# Designing a minibinder around a tryptophan of p23

A tryptophan in a loop of the co-chaperone p23, from a flowering plant, is the landmark of this site. Acidic residues follow it along the chain, and lysines and prolines lie a little before it. The binder is a helical miniprotein of 65 residues that meets this surface with helices 1 and 3. All structures and binding effects here are computed rather than measured, and may be mistaken.

Target sequence: MSRHPEVKWAQRTDKVFITVLLPDSKNAKVNLDPEGVFTFSANAGADNNLYELKLDLHDKVNVEESKINYGVRSIFCILEKAEKVWWKKLLRGDVKPPHYVKVDWDKWVDEDEESGQEVTKPDANKAEGDAKPEQAAGTSEK

Starting binder: SYAAYEAALRRRYKRKFRKLIRKMKRNPHIFSEGAIRYYERRIEGMNTPELADAMNEIEYDLQAQ

The predicted pose of the binder on its target:
Amino acid sequence: MSRHPEVKWAQRTDKVFITVLLPDSKNAKVNLDPEGVFTFSANAGADNNLYELKLDLHDKVNVEESKINYGVRSIFCILEKAEKVWWKKLLRGDVKPPHYVKVDWDKWVDEDEESGQEVTKPDANKAEGDAKPEQAAGTSEK
Amino acid sequence: SYAAYEAALRRRYKRKFRKLIRKMKRNPHIFSEGAIRYYERRIEGMNTPELADAMNEIEYDLQAQ
Repeated sequence: MSRHPEVKWAQRTDKVFITVLLPDSKNAKVNLDPEGVFTFSANAGADNNLYELKLDLHDKVNVEESKINYGVRSIFCILEKAEKVWWKKLLRGDVKPPHYVKVDWDKWVDEDEESGQEVTKPDANKAEGDAKPEQAAGTSEK
Repeated sequence: SYAAYEAALRRRYKRKFRKLIRKMKRNPHIFSEGAIRYYERRIEGMNTPELADAMNEIEYDLQAQ
């Protein structure tokens, strides 16, 4: 019987963040193919149990540009999307996500936040007395 | 300090939660007005684990479509 580690995800227009939460894993291996099939296996815990998962991702990915980091507390993946478009959900098809797939709220942004988040630095402490308030005056607080 | 870090994290999660509530309002086929009002009344009193749990439940329902 395979066990499923908790998975957290978030996205940007061009990439997907996937974190597999499995501390002190052994023989951890991620396989990613261009069609967007993400698989993971590892052994963990005192009984050396096998943990596995398969995610059929919403769309294709660029395997060569994607990065996998095998860490002590988790496996952190940055998957490059083949097409740079926002995904409406993580998994393809008309299926409910597994309960072990959760949102990574630390990394989560909405689509309009990511695409519209180029900010102009605000005015500093004191504005010029007669200046228009929204001038491009990038000063720091003193 | 750990207390300042936790307060900042809680504020970040509340901001995300408010945005998620707006997304709920754009999906009336999934979320009733009663469910939305329930969260709107409670958001300021939730700690960070409660915020995350609630947001995960909402997002699960959104993604189950």

The landmark is the target's Trp105. Each trial alters the incumbent, meaning the best design so far, and is judged against it.

## Trp105 and its surroundings

The binder's Ala52, on helix 3, only grazes the target's Trp105. What does glycine in place of Ala52 mean for target engagement?

Engagement is predicted to stay about the same, and alanine is kept. Gly52 still brushes Trp105, while the binder's Lys16 loses a hydrogen bond to that residue's backbone and its Tyr60 leaves the target's His99. The alanine methyl group seems to contribute little.

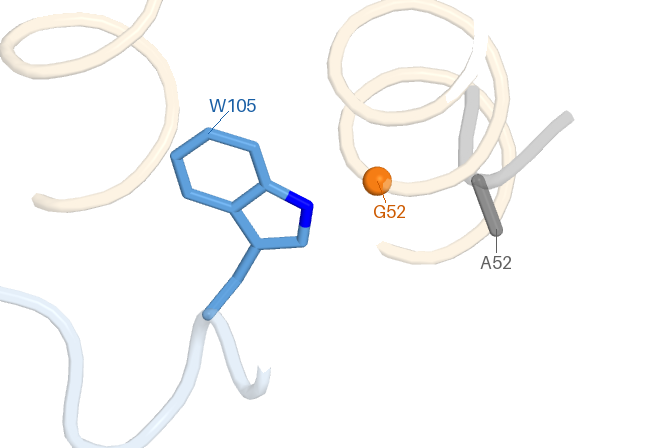
Glycine in place of Ala52 beside the target's Trp105, with the old side chain in gray, the new residue in orange and the target in blue. Here and below, any dashes link polar atoms that lie close in one sampled model; some don't hold up in repeat predictions, and the text doesn't count them.

Lys19, on binder helix 1, rests against the target's Glu113 and forms a salt bridge with it. How does a variant with asparagine in place of Lys19 compare with the incumbent?

It is expected to bind about as well, so lysine stays. The shorter, neutral Asn19 makes no lasting target contact, and the binder's Lys16 loses its bond to the Trp105 backbone. The salt bridge may be worth little because water competes for both charges.

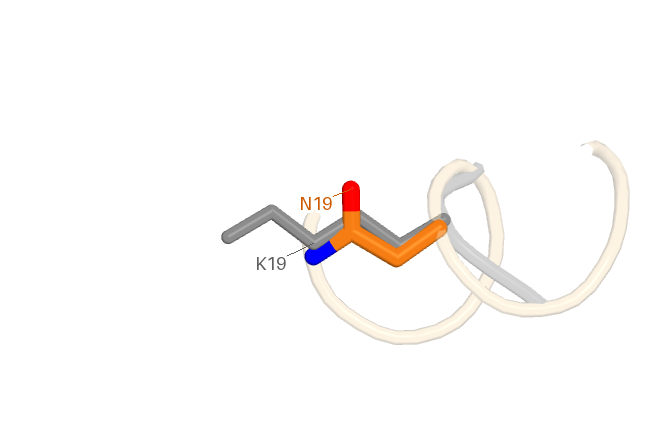
Asparagine in place of Lys19, with the old binder laid onto the new pose and no target residue near enough to draw.

On binder helix 3, Glu59 lies against the target's Val103, and Tyr60 against its Lys96, Pro97 and His99. Do methionine in place of Glu59 and alanine in place of Tyr60 alter the stability of the association?

Yes, the modelled association becomes more stable, and both changes are carried forward. Met59 touches Trp105 as well as Val103, while Ala60 has no steady partner. A flexible, nonpolar side chain plausibly suits this hydrophobic patch better than a carboxylate, although the trial cannot divide the credit between the changes.

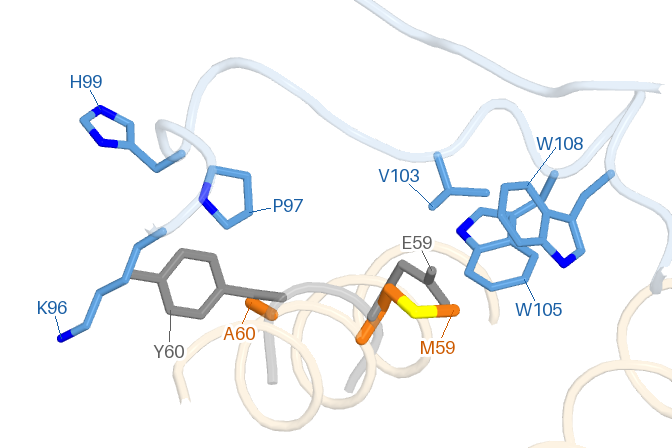
Methionine in place of Glu59 and alanine in place of Tyr60, with the target's Lys96, Pro97, His99, Val103, Trp105 and Trp108.

Tyr13, on binder helix 1, sits against the target's Trp105 and Asp106, hydrogen bonding to both the backbone and the side chain of the aspartate. What effect does methionine in place of Tyr13 have on binding?

The predicted effect is unfavourable, and tyrosine is retained. Met13 still touches Trp105 but gives up Asp106. Elsewhere the binder's Ala60 meets the target's Lys96 and Pro97, and its Asp61 pairs with Lys96. These gains apparently cannot make up for the tyrosine's ring and hydrogen-bonding hydroxyl.

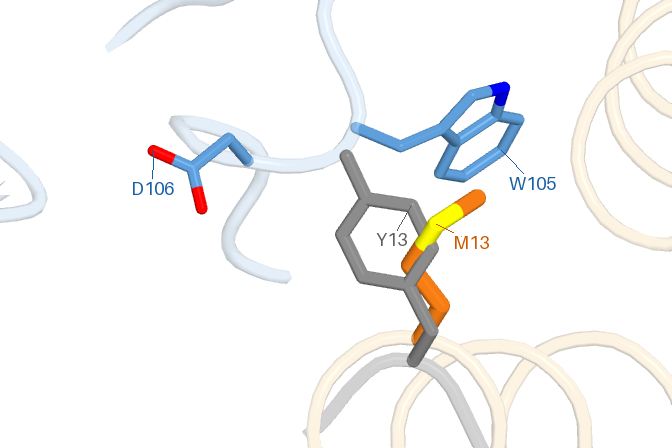
Methionine in place of Tyr13, with the target's Trp105 and Asp106.

The binder's Met59 lies on the target's Val103 and Trp105. With arginine in place of Met59, does the binder hold the target more or less avidly?

Far less avidly, the prediction suggests, so methionine stays. No reliable bound arrangement emerges from which to read contacts. Glutamate was accommodated here, so merely carrying a charge is not the explanation; arginine's bulky, positive tip may fit the hydrophobic patch especially poorly.

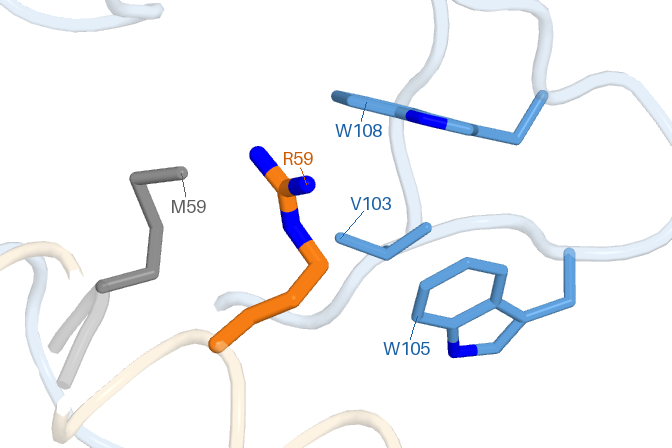
Arginine in place of Met59, with the target's Val103, Trp105 and Trp108.

The binder's Tyr13 engages the target's Trp105 and Asp106, and its Met59 covers Val103 and Trp105. How does affinity respond to valine in place of both Tyr13 and Met59?

Computed affinity falls sharply, and neither change is kept. The binder cannot be placed on the target with confidence. Valine is short, branches close to the backbone and is a mediocre helix former, so it may fail to reach the target from either helix. Each change's share of the loss is unknown.

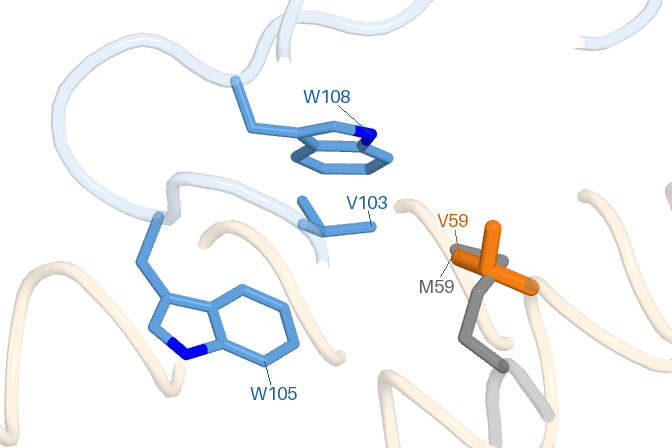
Valine in place of Met59, with the target's Val103, Trp105 and Trp108.

The binder's Leu20, on helix 1, and Ala52, on helix 3, each skim the target's Trp105. What follows for engagement from phenylalanine in place of Leu20 and tyrosine in place of Ala52?

Much weaker engagement is predicted, and the incumbent stands. The pose is too uncertain to assign contacts. One or both rings may crowd the space that Trp105 occupies or disturb the packing between the binder's helices, which would fit the tolerance of little glycine at position 52.

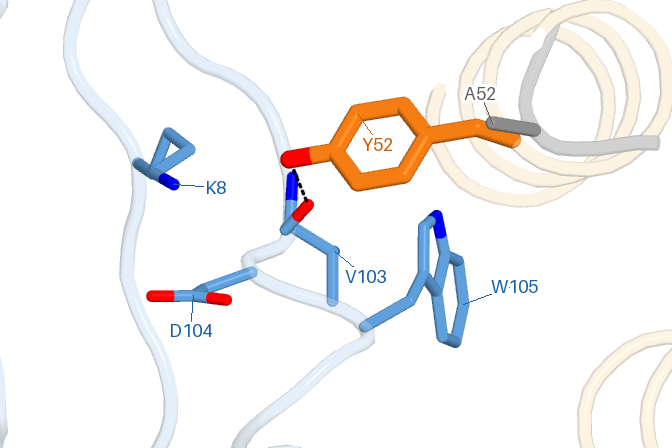
Tyrosine in place of Ala52, with the target's Lys8, Val103, Asp104 and Trp105.

## The outer stretch of helix 3

Glu57, on binder helix 3, has no regular contact with the target. How does a variant with proline in place of Glu57 bind, compared with the incumbent?

It is predicted to bind more tightly and becomes the incumbent. Pro57 has no steady target contact either, but on binder helix 1, Tyr2 now meets the target's Pro122, and Tyr5 its Val119 and Thr120. Proline restricts the backbone and often bends a helix, so it may act indirectly by adjusting how the binder sits.

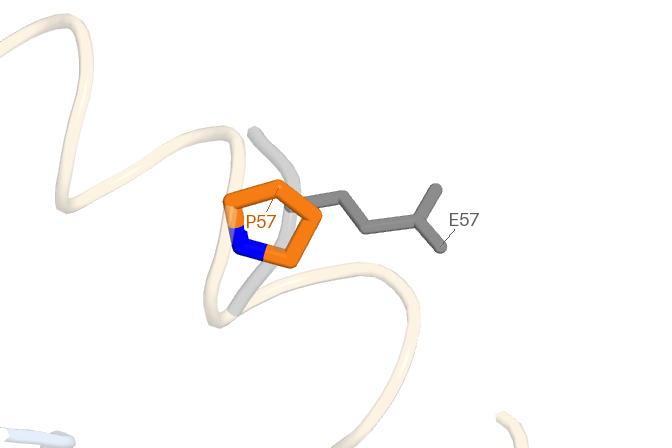
Proline in place of Glu57, with no target residue near enough to draw.

The binder's Pro57 stays clear of the target. Does alanine in place of Pro57 affect how stable the association is?

Yes, it is computed to be less stable, so proline remains. Ala57 also lacks a target partner. The binder's Asn56 gains contact with Trp105, but its Ala8 and Arg12 leave the target's Val119, and its Lys19 no longer lies against Glu113. Since both alanine and glutamate trail proline, backbone shape is a likelier cause than removal of the negative charge.

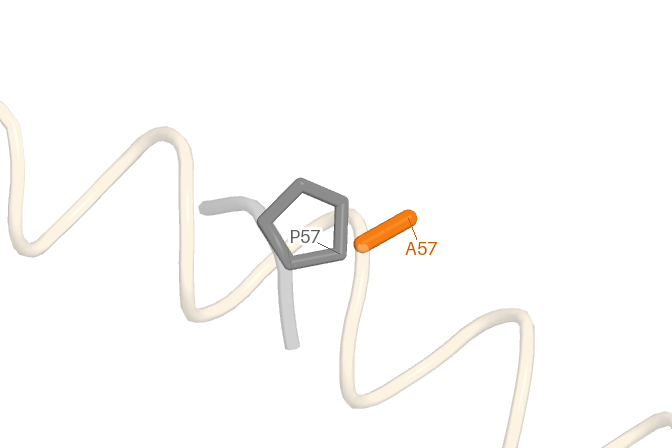
Alanine in place of Pro57, with no target residue within drawing range.

Gln63, near the end of binder helix 3, leans on the target's Lys89. How would you characterise the effect of serine in place of Gln63?

It is neutral, with predicted binding essentially unaltered, and glutamine stays. Ser63 trades the packing for a backbone hydrogen bond with Lys89, apparently an even exchange.

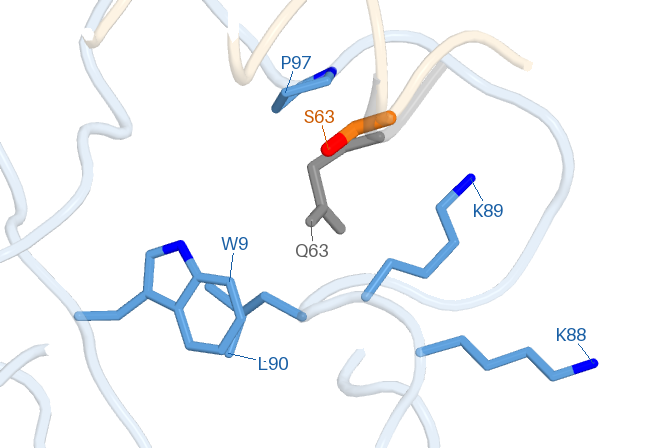
Serine in place of Gln63, with the target's Trp9, Lys88, Lys89, Leu90 and Pro97.

The binder's Ala60 now lightly touches the target's Lys96 and Pro97. With leucine in place of Ala60, is the target bound more or less avidly?

Less avidly, according to the prediction, and alanine is kept. Leu60 settles against Pro97, while the binder's Arg12 loses contact with the target's Glu118. A larger side chain may nudge the binder out of position. That would fit the earlier gain when tyrosine left this position, though position 59 changed at the same time.

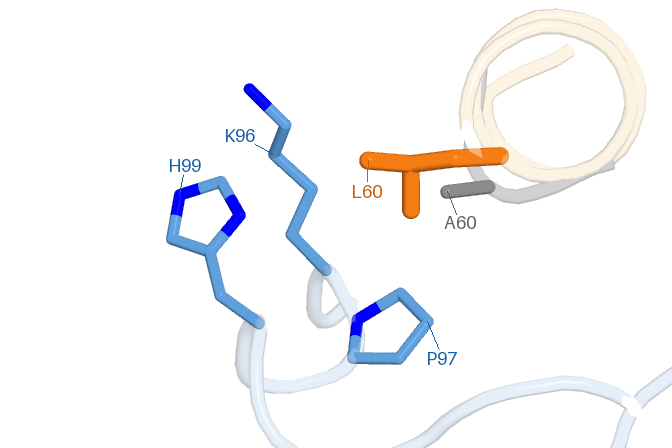
Leucine in place of Ala60, with the target's Lys96, Pro97 and His99.

## The acidic loop and the edges of the site

Leu9, on binder helix 1, makes only glancing contact with the target's Asp106 and Val119. What does arginine in place of Leu9 do to affinity?

Predicted affinity increases, and the change is carried forward. Arg9 lies against Asp106 and forms a salt bridge with it. The binder's Ala8 loses the target's Val119, and its Arg12 loses Glu118 and a bond to the Gln117 backbone. A long, positive side chain reaching the aspartate seems to outweigh those losses.

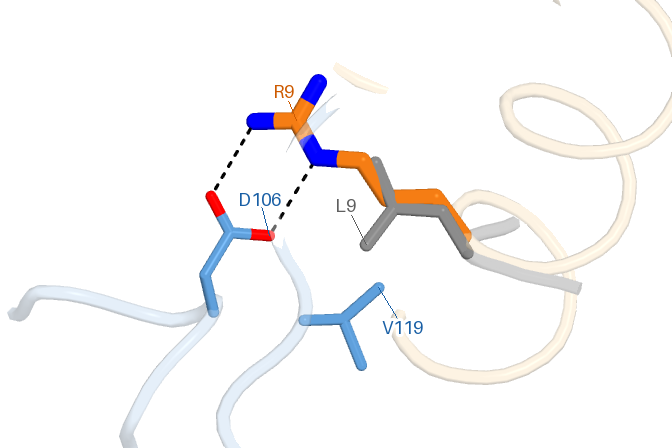
Arginine in place of Leu9, with the target's Asp106 and Val119.

The binder's Gln63 still rests on the target's Lys89. What is the consequence for engagement of glutamate in place of Gln63?

Modelled engagement hardly moves, so glutamine remains. Glu63 touches Lys89 without forming a salt bridge. The binder's Lys16 and Leu20 gain packing with the target's Trp108, and Leu20 with Trp105, while binder residues 60, 61 and 64 let go of the target's Lys96. Together with the serine result, this suggests that position 63 is permissive.

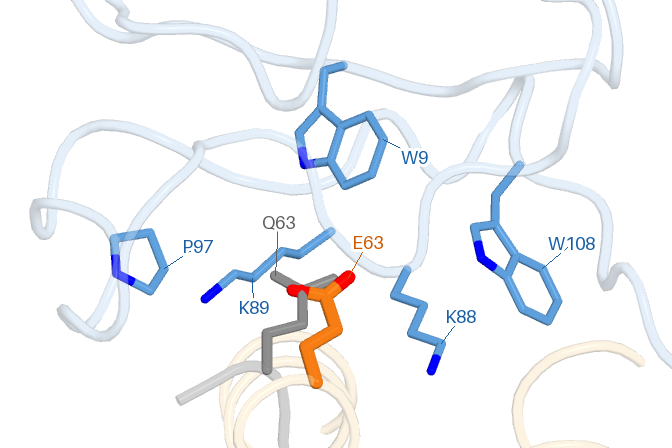
Glutamate in place of Gln63, with the target's Trp9, Lys88, Lys89, Pro97 and Trp108.

Tyr5, on binder helix 1, lies along the target from Val119 to Pro122 and hydrogen bonds to the backbone of Thr120 and Lys121. The binder's Met59 covers the target's Val103, Trp105 and Trp108. How does a variant with lysine in place of Tyr5 and leucine in place of Met59 compare with the incumbent?

It is expected to bind much as the incumbent does, and is not adopted. Lys5 finds no lasting partner, while Leu59 keeps both tryptophans but loses Val103. The binder's Leu20 gains Trp105 and its Gln63 bonds to the target's Lys88 backbone, as binder residues 60, 61 and 64 release Lys96. Unless the changes offset each other, leucine is a fair substitute for methionine and Tyr5 matters less than its contacts suggest.

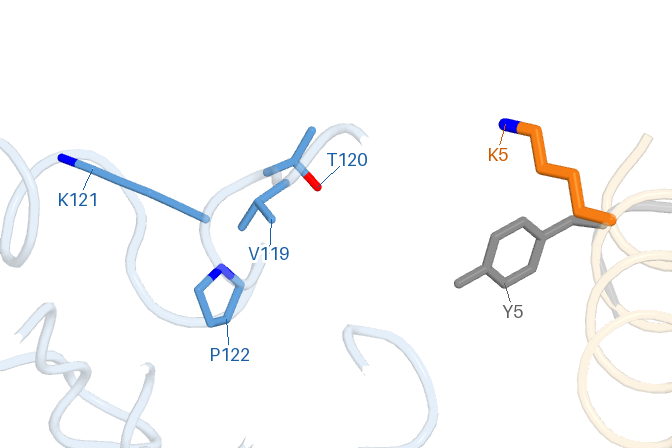
Lysine in place of Tyr5, with the target's Val119, Thr120, Lys121 and Pro122.

The binder's Lys19 now forms salt bridges with the target's Asp110, Asp112 and Glu113, and its Met55, on helix 3, presses on Trp105. Do tyrosine in place of Lys19 and valine in place of Met55 shift the stability of the association?

Yes, it is predicted to be far less stable, and both changes are dropped. Tyr19 touches the target's Trp108 and Asp110 but cannot form salt bridges, and Val55 touches Val103 and Trp105. The binder's Lys16 gains packing on both tryptophans, yet its Asn56 loses a hydrogen bond to Trp105, its Met59 slips off that residue and its Tyr5 leaves Pro122. Lost charge pairing or disturbed packing around Trp105 could be responsible. Asparagine was tolerated at position 19, though the lysine then paired only with Glu113.

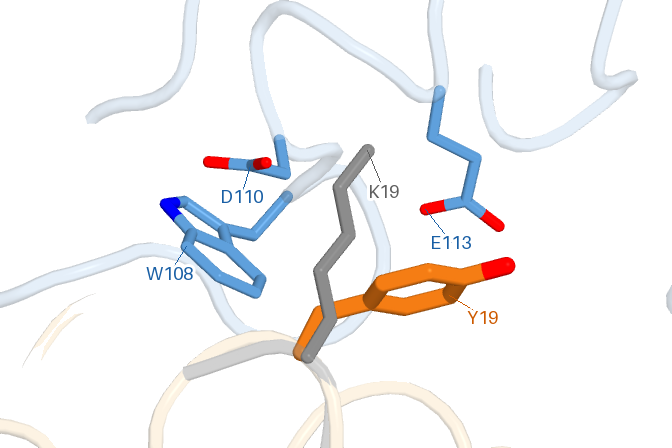
Tyrosine in place of Lys19, with the old binder laid onto the new pose beside the target's Trp108, Asp110 and Glu113.

Lys16, on binder helix 1, hydrogen bonds to the target's backbone at Trp105 and Trp108. What is the effect on binding of arginine in place of Lys16?

Modelled binding suffers, so lysine stays. Arg16 lies against both tryptophans but keeps only the bond to Trp108. The binder's Lys19 also loses its packing against the target's Glu113, and its Lys23 loses a salt bridge with Asp110. Lysine's compact amino group probably fits among the backbone carbonyls better than arginine's broad, flat tip, despite their equal charge.

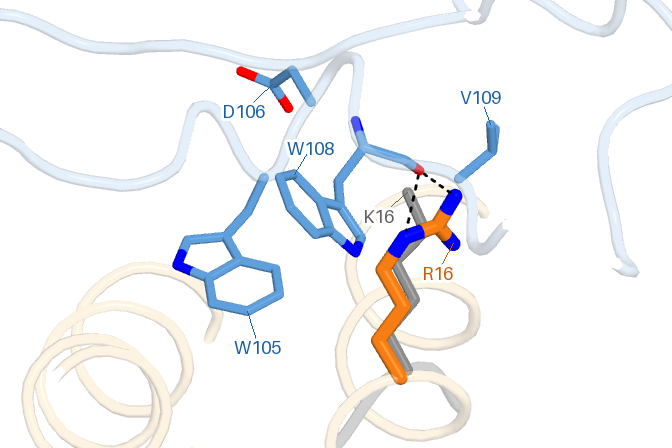
Arginine in place of Lys16, with the target's Trp105, Asp106, Trp108 and Val109.

## The interface as a whole

The best design overall combines arginine in place of Leu9, proline in place of Glu57, methionine in place of Glu59 and alanine in place of Tyr60. It is predicted to bind far better than the starting binder, and its interface is modelled with confidence.

Final binder: SYAAYEAARRRRYKRKFRKLIRKMKRNPHIFSEGAIRYYERRIEGMNTPELADAMNPIMADLQAQ

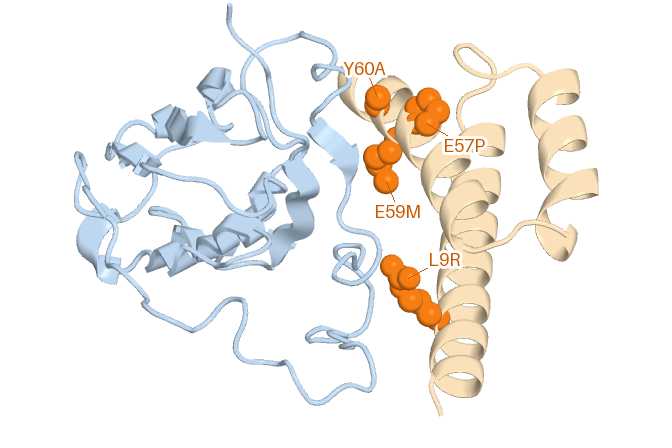
The whole final complex, with the target in pale blue, the binder in pale orange and the side chains that differ from the start as orange spheres.

The predictions favour a binder that surrounds the target's Trp105 without crowding it. On binder helix 3, that means a long nonpolar side chain at position 59, methionine or perhaps leucine. Beside it, Met55 touches the tryptophan and Asn56 hydrogen bonds to it, though neither is tested alone. Small alanine is preferred at position 60, and proline at 57 appears to help indirectly.

On binder helix 1, the predictions favour precise polar contacts: tyrosine at 13 and arginine at 9 for the target's Asp106, and lysine at 16 for the loop backbone. The binder's Lys19 and Lys23 complement the acidic residues beyond, while position 63, and possibly 5, allows more freedom.

The changes they disfavour singly are methionine at 13, arginine at 16 or 59, alanine at 57 and leucine at 60. The pairs to avoid are valines at 13 and 59, aromatic rings at 20 and 52, and tyrosine at 19 with valine at 55.